# Substitutions in a nanobody against a DUF309 domain-containing protein

The nanobody covers a helical surface of a DUF309 domain-containing protein from a Deltaproteobacteria bacterium, where nonpolar side chains lie among charged and polar ones. All structures and binding effects described here come from computation, not experiment.

Target: MAAARFPTGFGAAVRRFNAGEFFEAHEGFEELLDEVEGDDRWNLLVALIQVAVGYHKLTSDHPGAARMLRLGAEKLAAFPPIAWGVAVERLRRRIAEDLAALETGGAVGPWPAGAPPRIELVKGGPAAGAG

Starting nanobody: QVQLVESGGGLVQAGGTLKLSCAASGSRLMIIAMAWYRQAPGKQRELVASITWASSTEYADSVKGRFTISKDNAENTLYLRMNSLKPEDTAVYYCKAEILGRFSFVDYWGQGTQVTVSS

A model of the two together, with the target as the first chain:
């Protein structure tokens, strides 16, 4: 299985996101944008940036988290369930759950399911820069 | 920096058709949504139509059924096709791009293009 190709540093940004360090994750994704300019990997990175910013806003109770997450999820819907080794559909489902919780309740905790959101990477043979 | 350049404005007879374009350029164009606004003499600037990157659209009631917003994500270009134009559509039309900044959206505006509809 051919491994997806993202610039060096993508794995580190994902690990930041999965550790709940959403601000740092978005910075890591932004640093990679120039290296993927002009293709759909760029658009996926932008969607991940939107999602990271959205969750950062959510943890700071900032108005606008829901809109950021919704627009990020809309962008992710343009991709297959797994795109360049990223489990896009799983992330979209989690965002939908969090958005639904925000729409139905006032005092929704930052993690309605009791666990933070994750960007899951799907392994498939050796990949350059895989961590 | 982001630059927005509108084109396609001009003078057209009532009932006519016009197509506006807005080309966005710059580095790291993390476009969230784009929109057309217009401002007629003596009036406040008003939303005409908006479109998200994923193509969700919104239209002002006064233009529904006559105007169509569209985009080309590969070229970062926004369009407005205006059919059945009326004198009351006369205005300066502005392109707006909503760009993802550090913690919030940042709005960028074009310089505007004049649309004049003669009776």
């Amino acid at each position: 299985m051919a491994a997806a190709r993202f610039p060096t540093g993508f794995g580190a940004a994902v690990r930041r996101f999965n550790a709940g360090e959403f601000f740092e994750a978005h910075e890591g994704f932004e640093e990679l944008l120039d290296e993927v300019e002009g293709d759909d990997r760029w658009n996926l990175l932008v969607a991940l940036i939107q999602v990271a910013v959205g969750y950062h806003k959510l943890t700071s109770d900032h108005p606008g988290a829901a809109r950021m997450l919704r627009l990020g999820a809309e962008k992710l819907a343009a991709f297959p369930p797994i795109a360049w080794g990223v489990a896009v559909e799983r992330l979209r489902r989690r965002i939908a759950e969090d958005l639904a919780a925000l729409e139905t309740g006032g005092a929704v905790g930052p993690w309605p399911a009791g666990a933070p959101p994750r960007i899951e990477l799907v392994k498939g043979g050796p990949a350059a820069g895989a961590g | 920096q982001v630059q927005l350049v509108e084109s396609g404005g001009g003078l057209v007879q009532a009932g006519g058709t016009l197509k506006l374009s807005c080309a966005a350029s710059g580095s790291r164009l993390m476009i969230i949504a784009m929109a057309w606004y217009r401002q007629a003499p003596g009036k406040q600037r008003e939303l005409v139509a908006s479109i998200t990157w994923a193509s969700s659209t919104e239209y002002a009631d006064s233009v529904k059924g006559r105007f169509t917003i569209s985009k080309d994500n590969a070229e970062n270009t926004l369009y407005l096709r205006m059919n059945s134009l009326k004198p009351e559509d006369t205005a300066v039309y502005y392109c707006k791009a909503e760009i993802l900044g550090r913690f919030s959206f940042v709005d960028y505006w074009g310089q505007g293009t004049q649309v004049t509809v003669s009776s």

Numbering runs sequentially along each chain, without an antibody scheme, and substitutions always refer to the binder.

## L29I+E98V

L29I+E98V is predicted to be strongly affinity-reducing. In the starting design, Leu29 in CDR1 only grazes target Trp42, while Glu98 in CDR3 forms a salt bridge with target Arg67. The variant has no reliable pose. Valine cannot pair with arginine, a plausible cause, though the two substitutions are not separated.

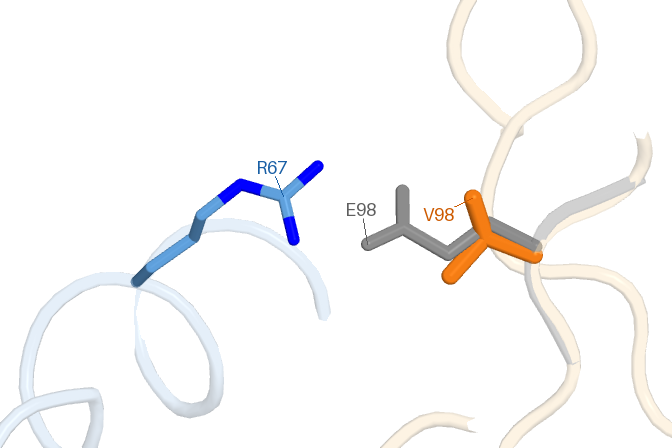
E98V beside target Arg67, overlaid on the earlier pose, with the old side chain gray, the new one orange and target residues blue. The close-ups each come from a single predicted structure, whose polar contacts are dashed; the text goes by what most predictions agree on, which may be fewer bonds.

## F105L

Consider F105L: relative to the starting design, predicted affinity rises. Leu105 in CDR3 packs against target Met68, as phenylalanine did. Binder Met30 trades target Ile49 for Trp42, and binder Phe103 gains target His26. The smaller hydrophobic side chain may let the loops settle more comfortably. This becomes the best design so far.

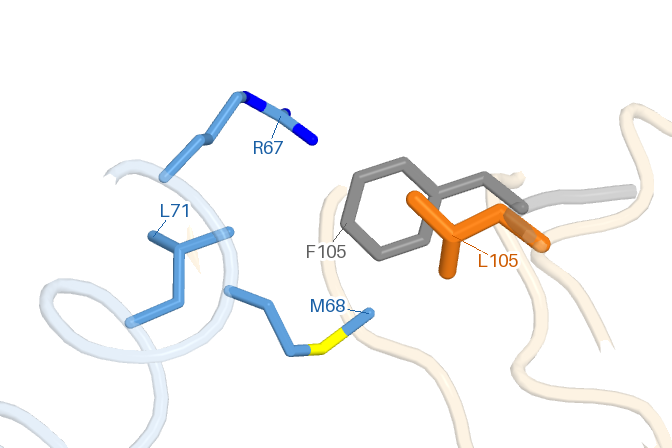
F105L with target Arg67, Met68 and Leu71.

## E98Q+F103D

With E98Q+F103D, the modelled grip on the target is far weaker. No dependable pose emerges. Glutamine removes the charge that pairs with target Arg67. Aspartate replaces a CDR3 ring resting on target Phe23 and His26, bringing negative charge near target Glu27 and Glu30. Either change could be responsible, and Leu105 remains the only substitution kept.

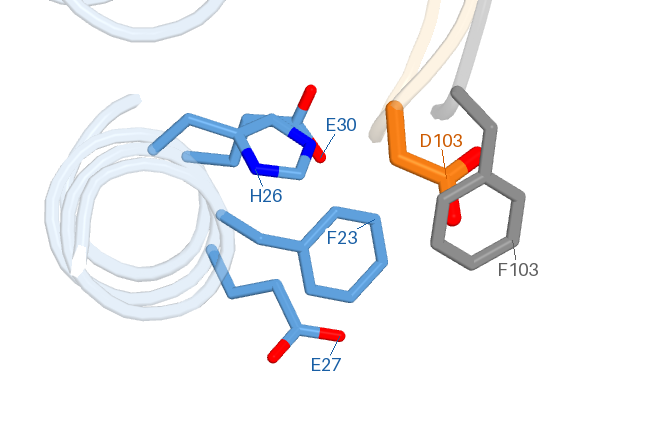
F103D overlaid on the earlier pose, with target Phe23, His26, Glu27 and Glu30.

## S56N+E98L+L105V

S56N+E98L+L105V classifies as strongly affinity-reducing in the prediction. Beforehand, Ser56 in CDR2 brushes target Glu74, binder Glu98 pairs with target Arg67, and binder Leu105 lies against target Met68. The variant cannot be placed with confidence. Leucine cannot form the salt bridge, and valine may fall short of the methionine. Every replacement of Glu98 so far accompanies a large predicted loss, though always alongside other changes.

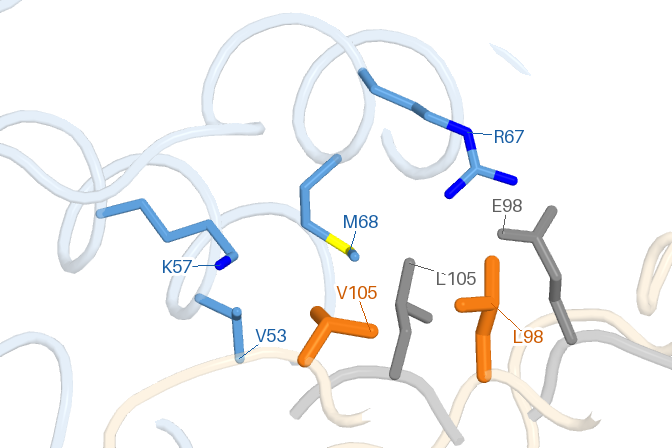
L105V and E98L with target Val53, Lys57, Arg67 and Met68.

## A33S+A54Y

For A33S+A54Y, computed affinity falls far below that of the best design so far. Ala33 in CDR1 has only a glancing contact with target Arg67, and Ala54 in CDR2 sits against target Glu74. With no trustworthy pose for the variant, the cause is uncertain, but tyrosine may not fit where a methyl group already meets the helix.

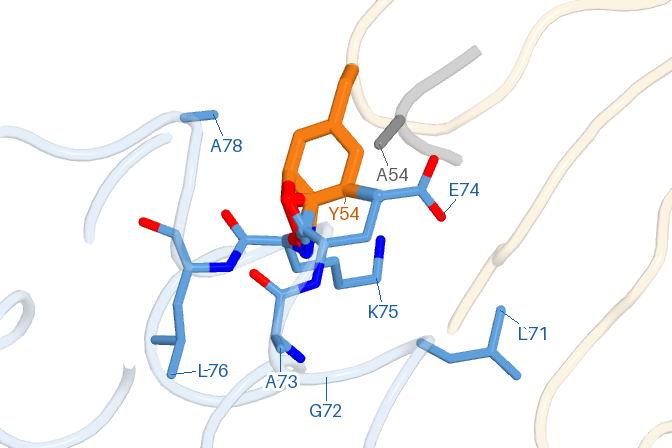
A54Y beside the target stretch from Leu71 to Ala78, including Glu74 and Lys75.

## M30R+A33W

With M30R+A33W, the binder is expected to hold the target much less well. Met30 in CDR1 had packed against target Glu30, Leu33, Trp42 and Val46, a mostly nonpolar patch. Arginine brings a charge there, while tryptophan adds considerable bulk at binder position 33, near target Arg67. Either could disrupt the fit, and the pose is too uncertain to tell.

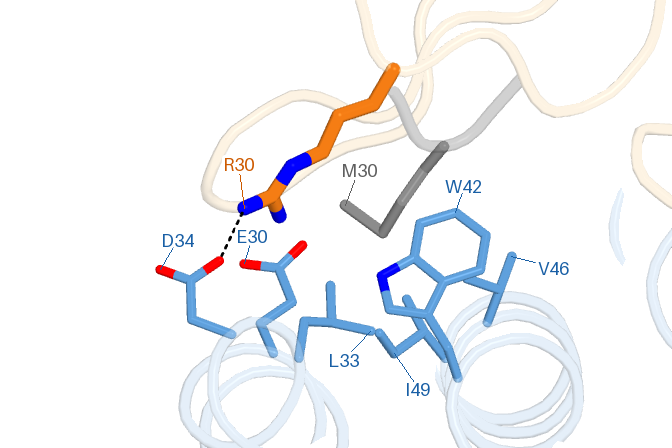
M30R with target Glu30, Leu33, Asp34, Trp42, Val46 and Ile49.

## I32V+F103L

I32V+F103L is predicted to be strongly affinity-enhancing. Val32 in CDR1 keeps isoleucine's contacts with target Gln50 and Leu71. Binder Leu103 retains target Phe23 and His26, adds packing on Val53 and His56, and makes a backbone hydrogen bond to Lys57. Binder Leu100 shifts from target Ile49 to Met68.

Leucine may nestle into this site better than a flat ring, although the gain belongs to the pair. Both substitutions join Leu105 in the best design so far.

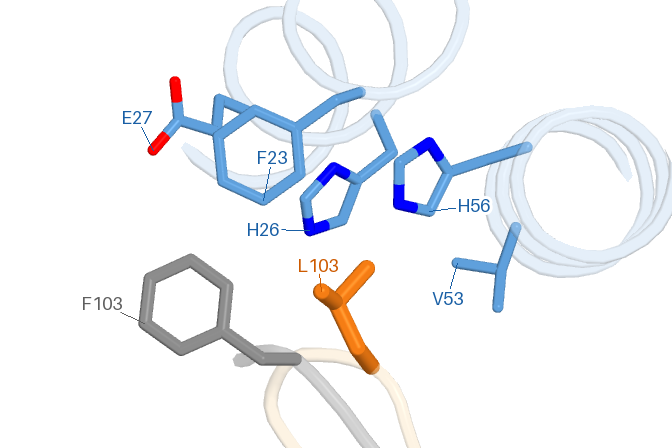
F103L with target Phe23, His26, Glu27, Val53 and His56.

## L100F

Consider L100F, which lowers predicted affinity sharply. Leu100 in CDR3 packs on target Gln50 and Met68; phenylalanine keeps Met68 but exchanges Gln50 for Ile49 and Val53. Elsewhere, binder Val32 loses target Gln50, binder Thr52 loses target Leu71, and binder Trp53 loses target Ala78. The larger ring seems to gain local contact at the expense of the other loops, so leucine stays.

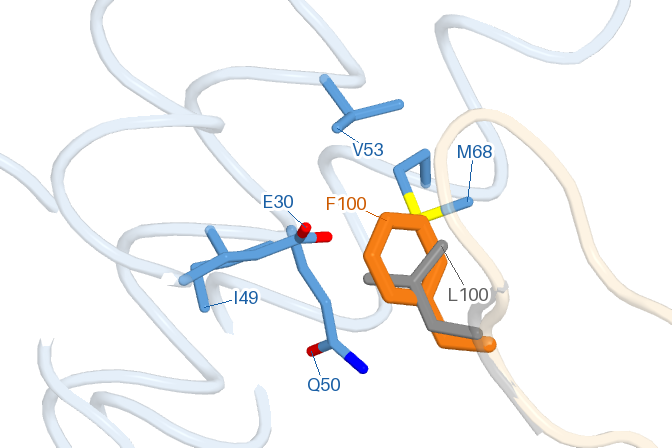
L100F with target Glu30, Ile49, Gln50, Val53 and Met68.

## V32A+G101R+R102G

With V32A+G101R+R102G, the modelled grip improves. The contacts do not explain this, since they mostly diminish. Binder Ala32 only skims target Gln50 and Leu71, where valine packed. In CDR3, Gly101 had grazed target Glu30, and Arg101 finds no lasting partner. Binder Gly102 gives up arginine's salt bridge to target Glu27 and backbone hydrogen bond to His26, staying lightly in touch with target His26, Glu30 and Val53.

Glycine at position 102 might ease the loop's turn, but that is conjecture. All three substitutions carry into the best design so far.

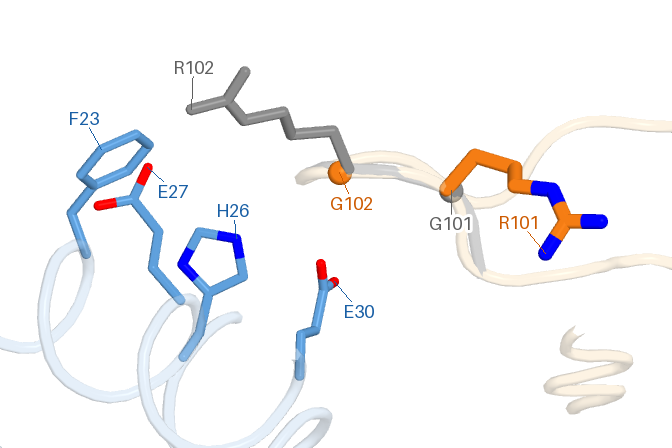
R102G and G101R with target Phe23, His26, Glu27 and Glu30.

## M30L+S56N

M30L+S56N comes out as affinity-reducing in the model. Binder Leu30 keeps methionine's contacts with target Leu33, Trp42 and Val46 and adds Ile49. Binder Ser56 now hydrogen-bonds to target Glu74, and asparagine does too. No contact loss accounts for the decline; unbranched methionine or compact serine may simply fit better. Neither substitution is kept.

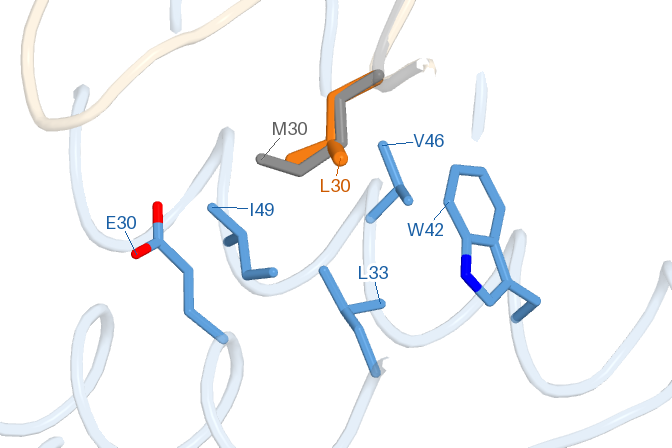
M30L with target Glu30, Leu33, Trp42, Val46 and Ile49.

## T52K+L103E

Under T52K+L103E, predicted affinity drops steeply. Thr52 in CDR2 packs on target Leu71 and hydrogen-bonds to Glu74; lysine leaves Leu71 to pack and form a salt bridge with Glu74. Binder Glu103 keeps target Phe23 and the backbone bond to Lys57, but loses Val53 and replaces packing on His56 with a hydrogen bond.

Binder Arg28 and Ser56 lose their hydrogen bonds to target Glu30 and Glu74, respectively, while binder Ile31 and Ala32 gain contacts with target Lys75 and Leu71. The new polar interactions apparently fail to repay the lost packing and the cost of shedding water from charged groups.

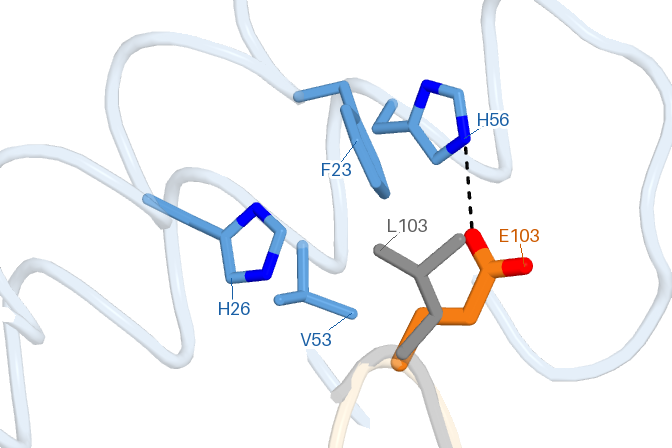
L103E with target Phe23, His26, Val53 and His56.

## T52Y+S56N+L100F

With T52Y+S56N+L100F, the computed hold on the target is much poorer. Binder Tyr52 packs on target Leu71 and Glu74 but lacks threonine's hydrogen bond. Binder Asn56 keeps its bond to Glu74 and adds packing, and binder Phe100 adds target Ile49 and Val53.

Binder residues 31, 32 and 54 gain contacts, but Arg28 loses its bond to the target Glu30 backbone, Met30 loses target Leu33, and Trp53 loses target Ala78. That last loss also occurs with L100F alone, suggesting that added bulk again displaces the loops.

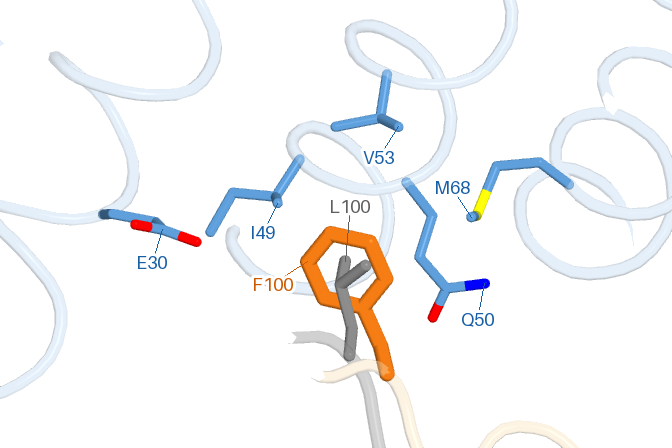
L100F with target Glu30, Ile49, Gln50, Val53 and Met68.

## T52N+S56H

T52N+S56H is predicted to be markedly affinity-reducing. Binder Asn52 preserves the hydrogen bond to target Glu74 but loses Leu71. Histidine at binder position 56 makes no stable contact, forfeiting serine's bond to Glu74, and binder Ala54 also leaves that glutamate. New contacts from binder Arg28, Ile31 and Ala32 do not appear to compensate. Threonine's value may lie in offering both a hydroxyl and a methyl group in little space.

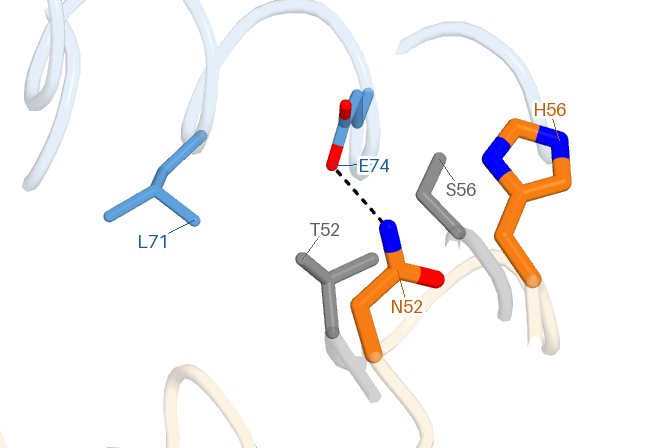
T52N and S56H with target Leu71 and Glu74.

## W53Y+G102K

Consider W53Y+G102K: expected affinity is far below that of the best design so far. Tyr53 in CDR2 keeps tryptophan's packing on target Asn43, Lys75 and Ala78 and adds a hydrogen bond to Asn43. Binder Lys102 makes only the faint contacts that glycine did.

Binder Ile31 gains a backbone bond to target Lys75, but binder Thr52 loses target Leu71, and binder Ala54 and Ser56 lose target Glu74. The smaller ring may reseat CDR2, or lysine may strain CDR3.

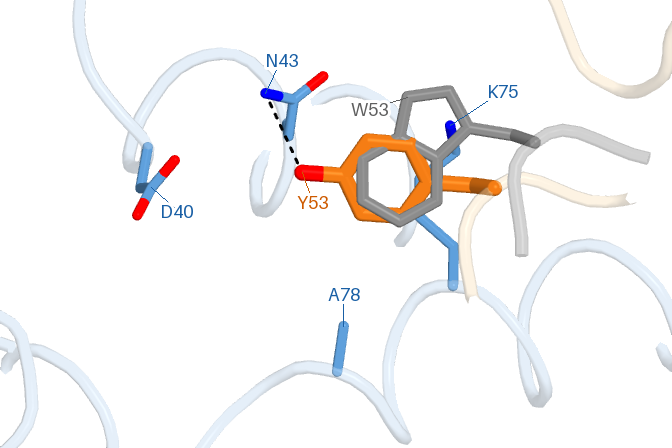
W53Y with target Asp40, Asn43, Lys75 and Ala78.

## T52S+G102S+L103K

With T52S+G102S+L103K, the predicted grip weakens greatly. Binder Ser52 holds neither target Leu71 nor Glu74, and binder Ser56 also loses Glu74, although binder Ala32 gains Leu71. Binder Ser102 adds nothing to glycine's light contacts. Binder Lys103 keeps target Phe23, His56 and the backbone bond to Lys57, but loses Val53, as glutamate did. Losing threonine's methyl group and placing a charge in a largely nonpolar site could both contribute.

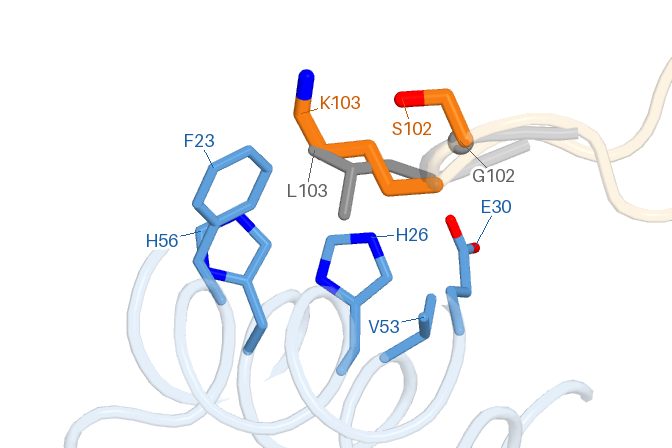
L103K and G102S with target Phe23, His26, Glu30, Val53 and His56.

## The resulting design

The best design overall carries I32A+G101R+R102G+F103L+F105L. Its modelled interface is confident, and its predicted binding is far better than that of the starting nanobody.

Final nanobody: QVQLVESGGGLVQAGGTLKLSCAASGSRLMIAAMAWYRQAPGKQRELVASITWASSTEYADSVKGRFTISKDNAENTLYLRMNSLKPEDTAVYYCKAEILRGLSLVDYWGQGTQVTVSS

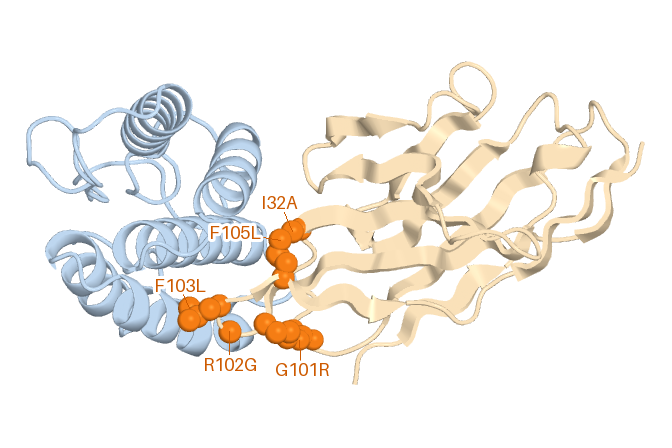
The whole final complex, with the target pale blue, the binder pale orange and side chains that differ from the start as orange spheres.

## What this target wants from a binder

The predictions favor medium-sized aliphatic side chains in CDR3: Leu100 against target Gln50 and Met68, Leu103 against target Phe23, Val53 and His56 with a backbone bond to Lys57, and Leu105 against target Met68. Single substitutions support leucine over phenylalanine at positions 100 and 105. They also favor keeping binder Glu98 acidic, opposite target Arg67, though it is never changed alone.

In CDR1, the preferred design has flexible, nonpolar Met30 on target Leu33, Trp42 and Val46, with Arg28 bonding to the target Glu30 backbone and pairing with Asp34. In CDR2, small Thr52, Ala54 and Ser56 gather around target Glu74, with threonine also covering Leu71, while the broad ring of Trp53 spans target Asn43, Lys75 and Ala78. Small residues at binder positions 32 and 102 belong to the favored combination despite making little contact.

The predictions argue against phenylalanine at binder position 100 and, on evidence from combined substitutions, against charge at 30 or 103, bulk at 33 or 54, and replacing Thr52, Ser56 or Glu98. An added local contact is a poor guide here, because it often comes with losses in a neighboring loop.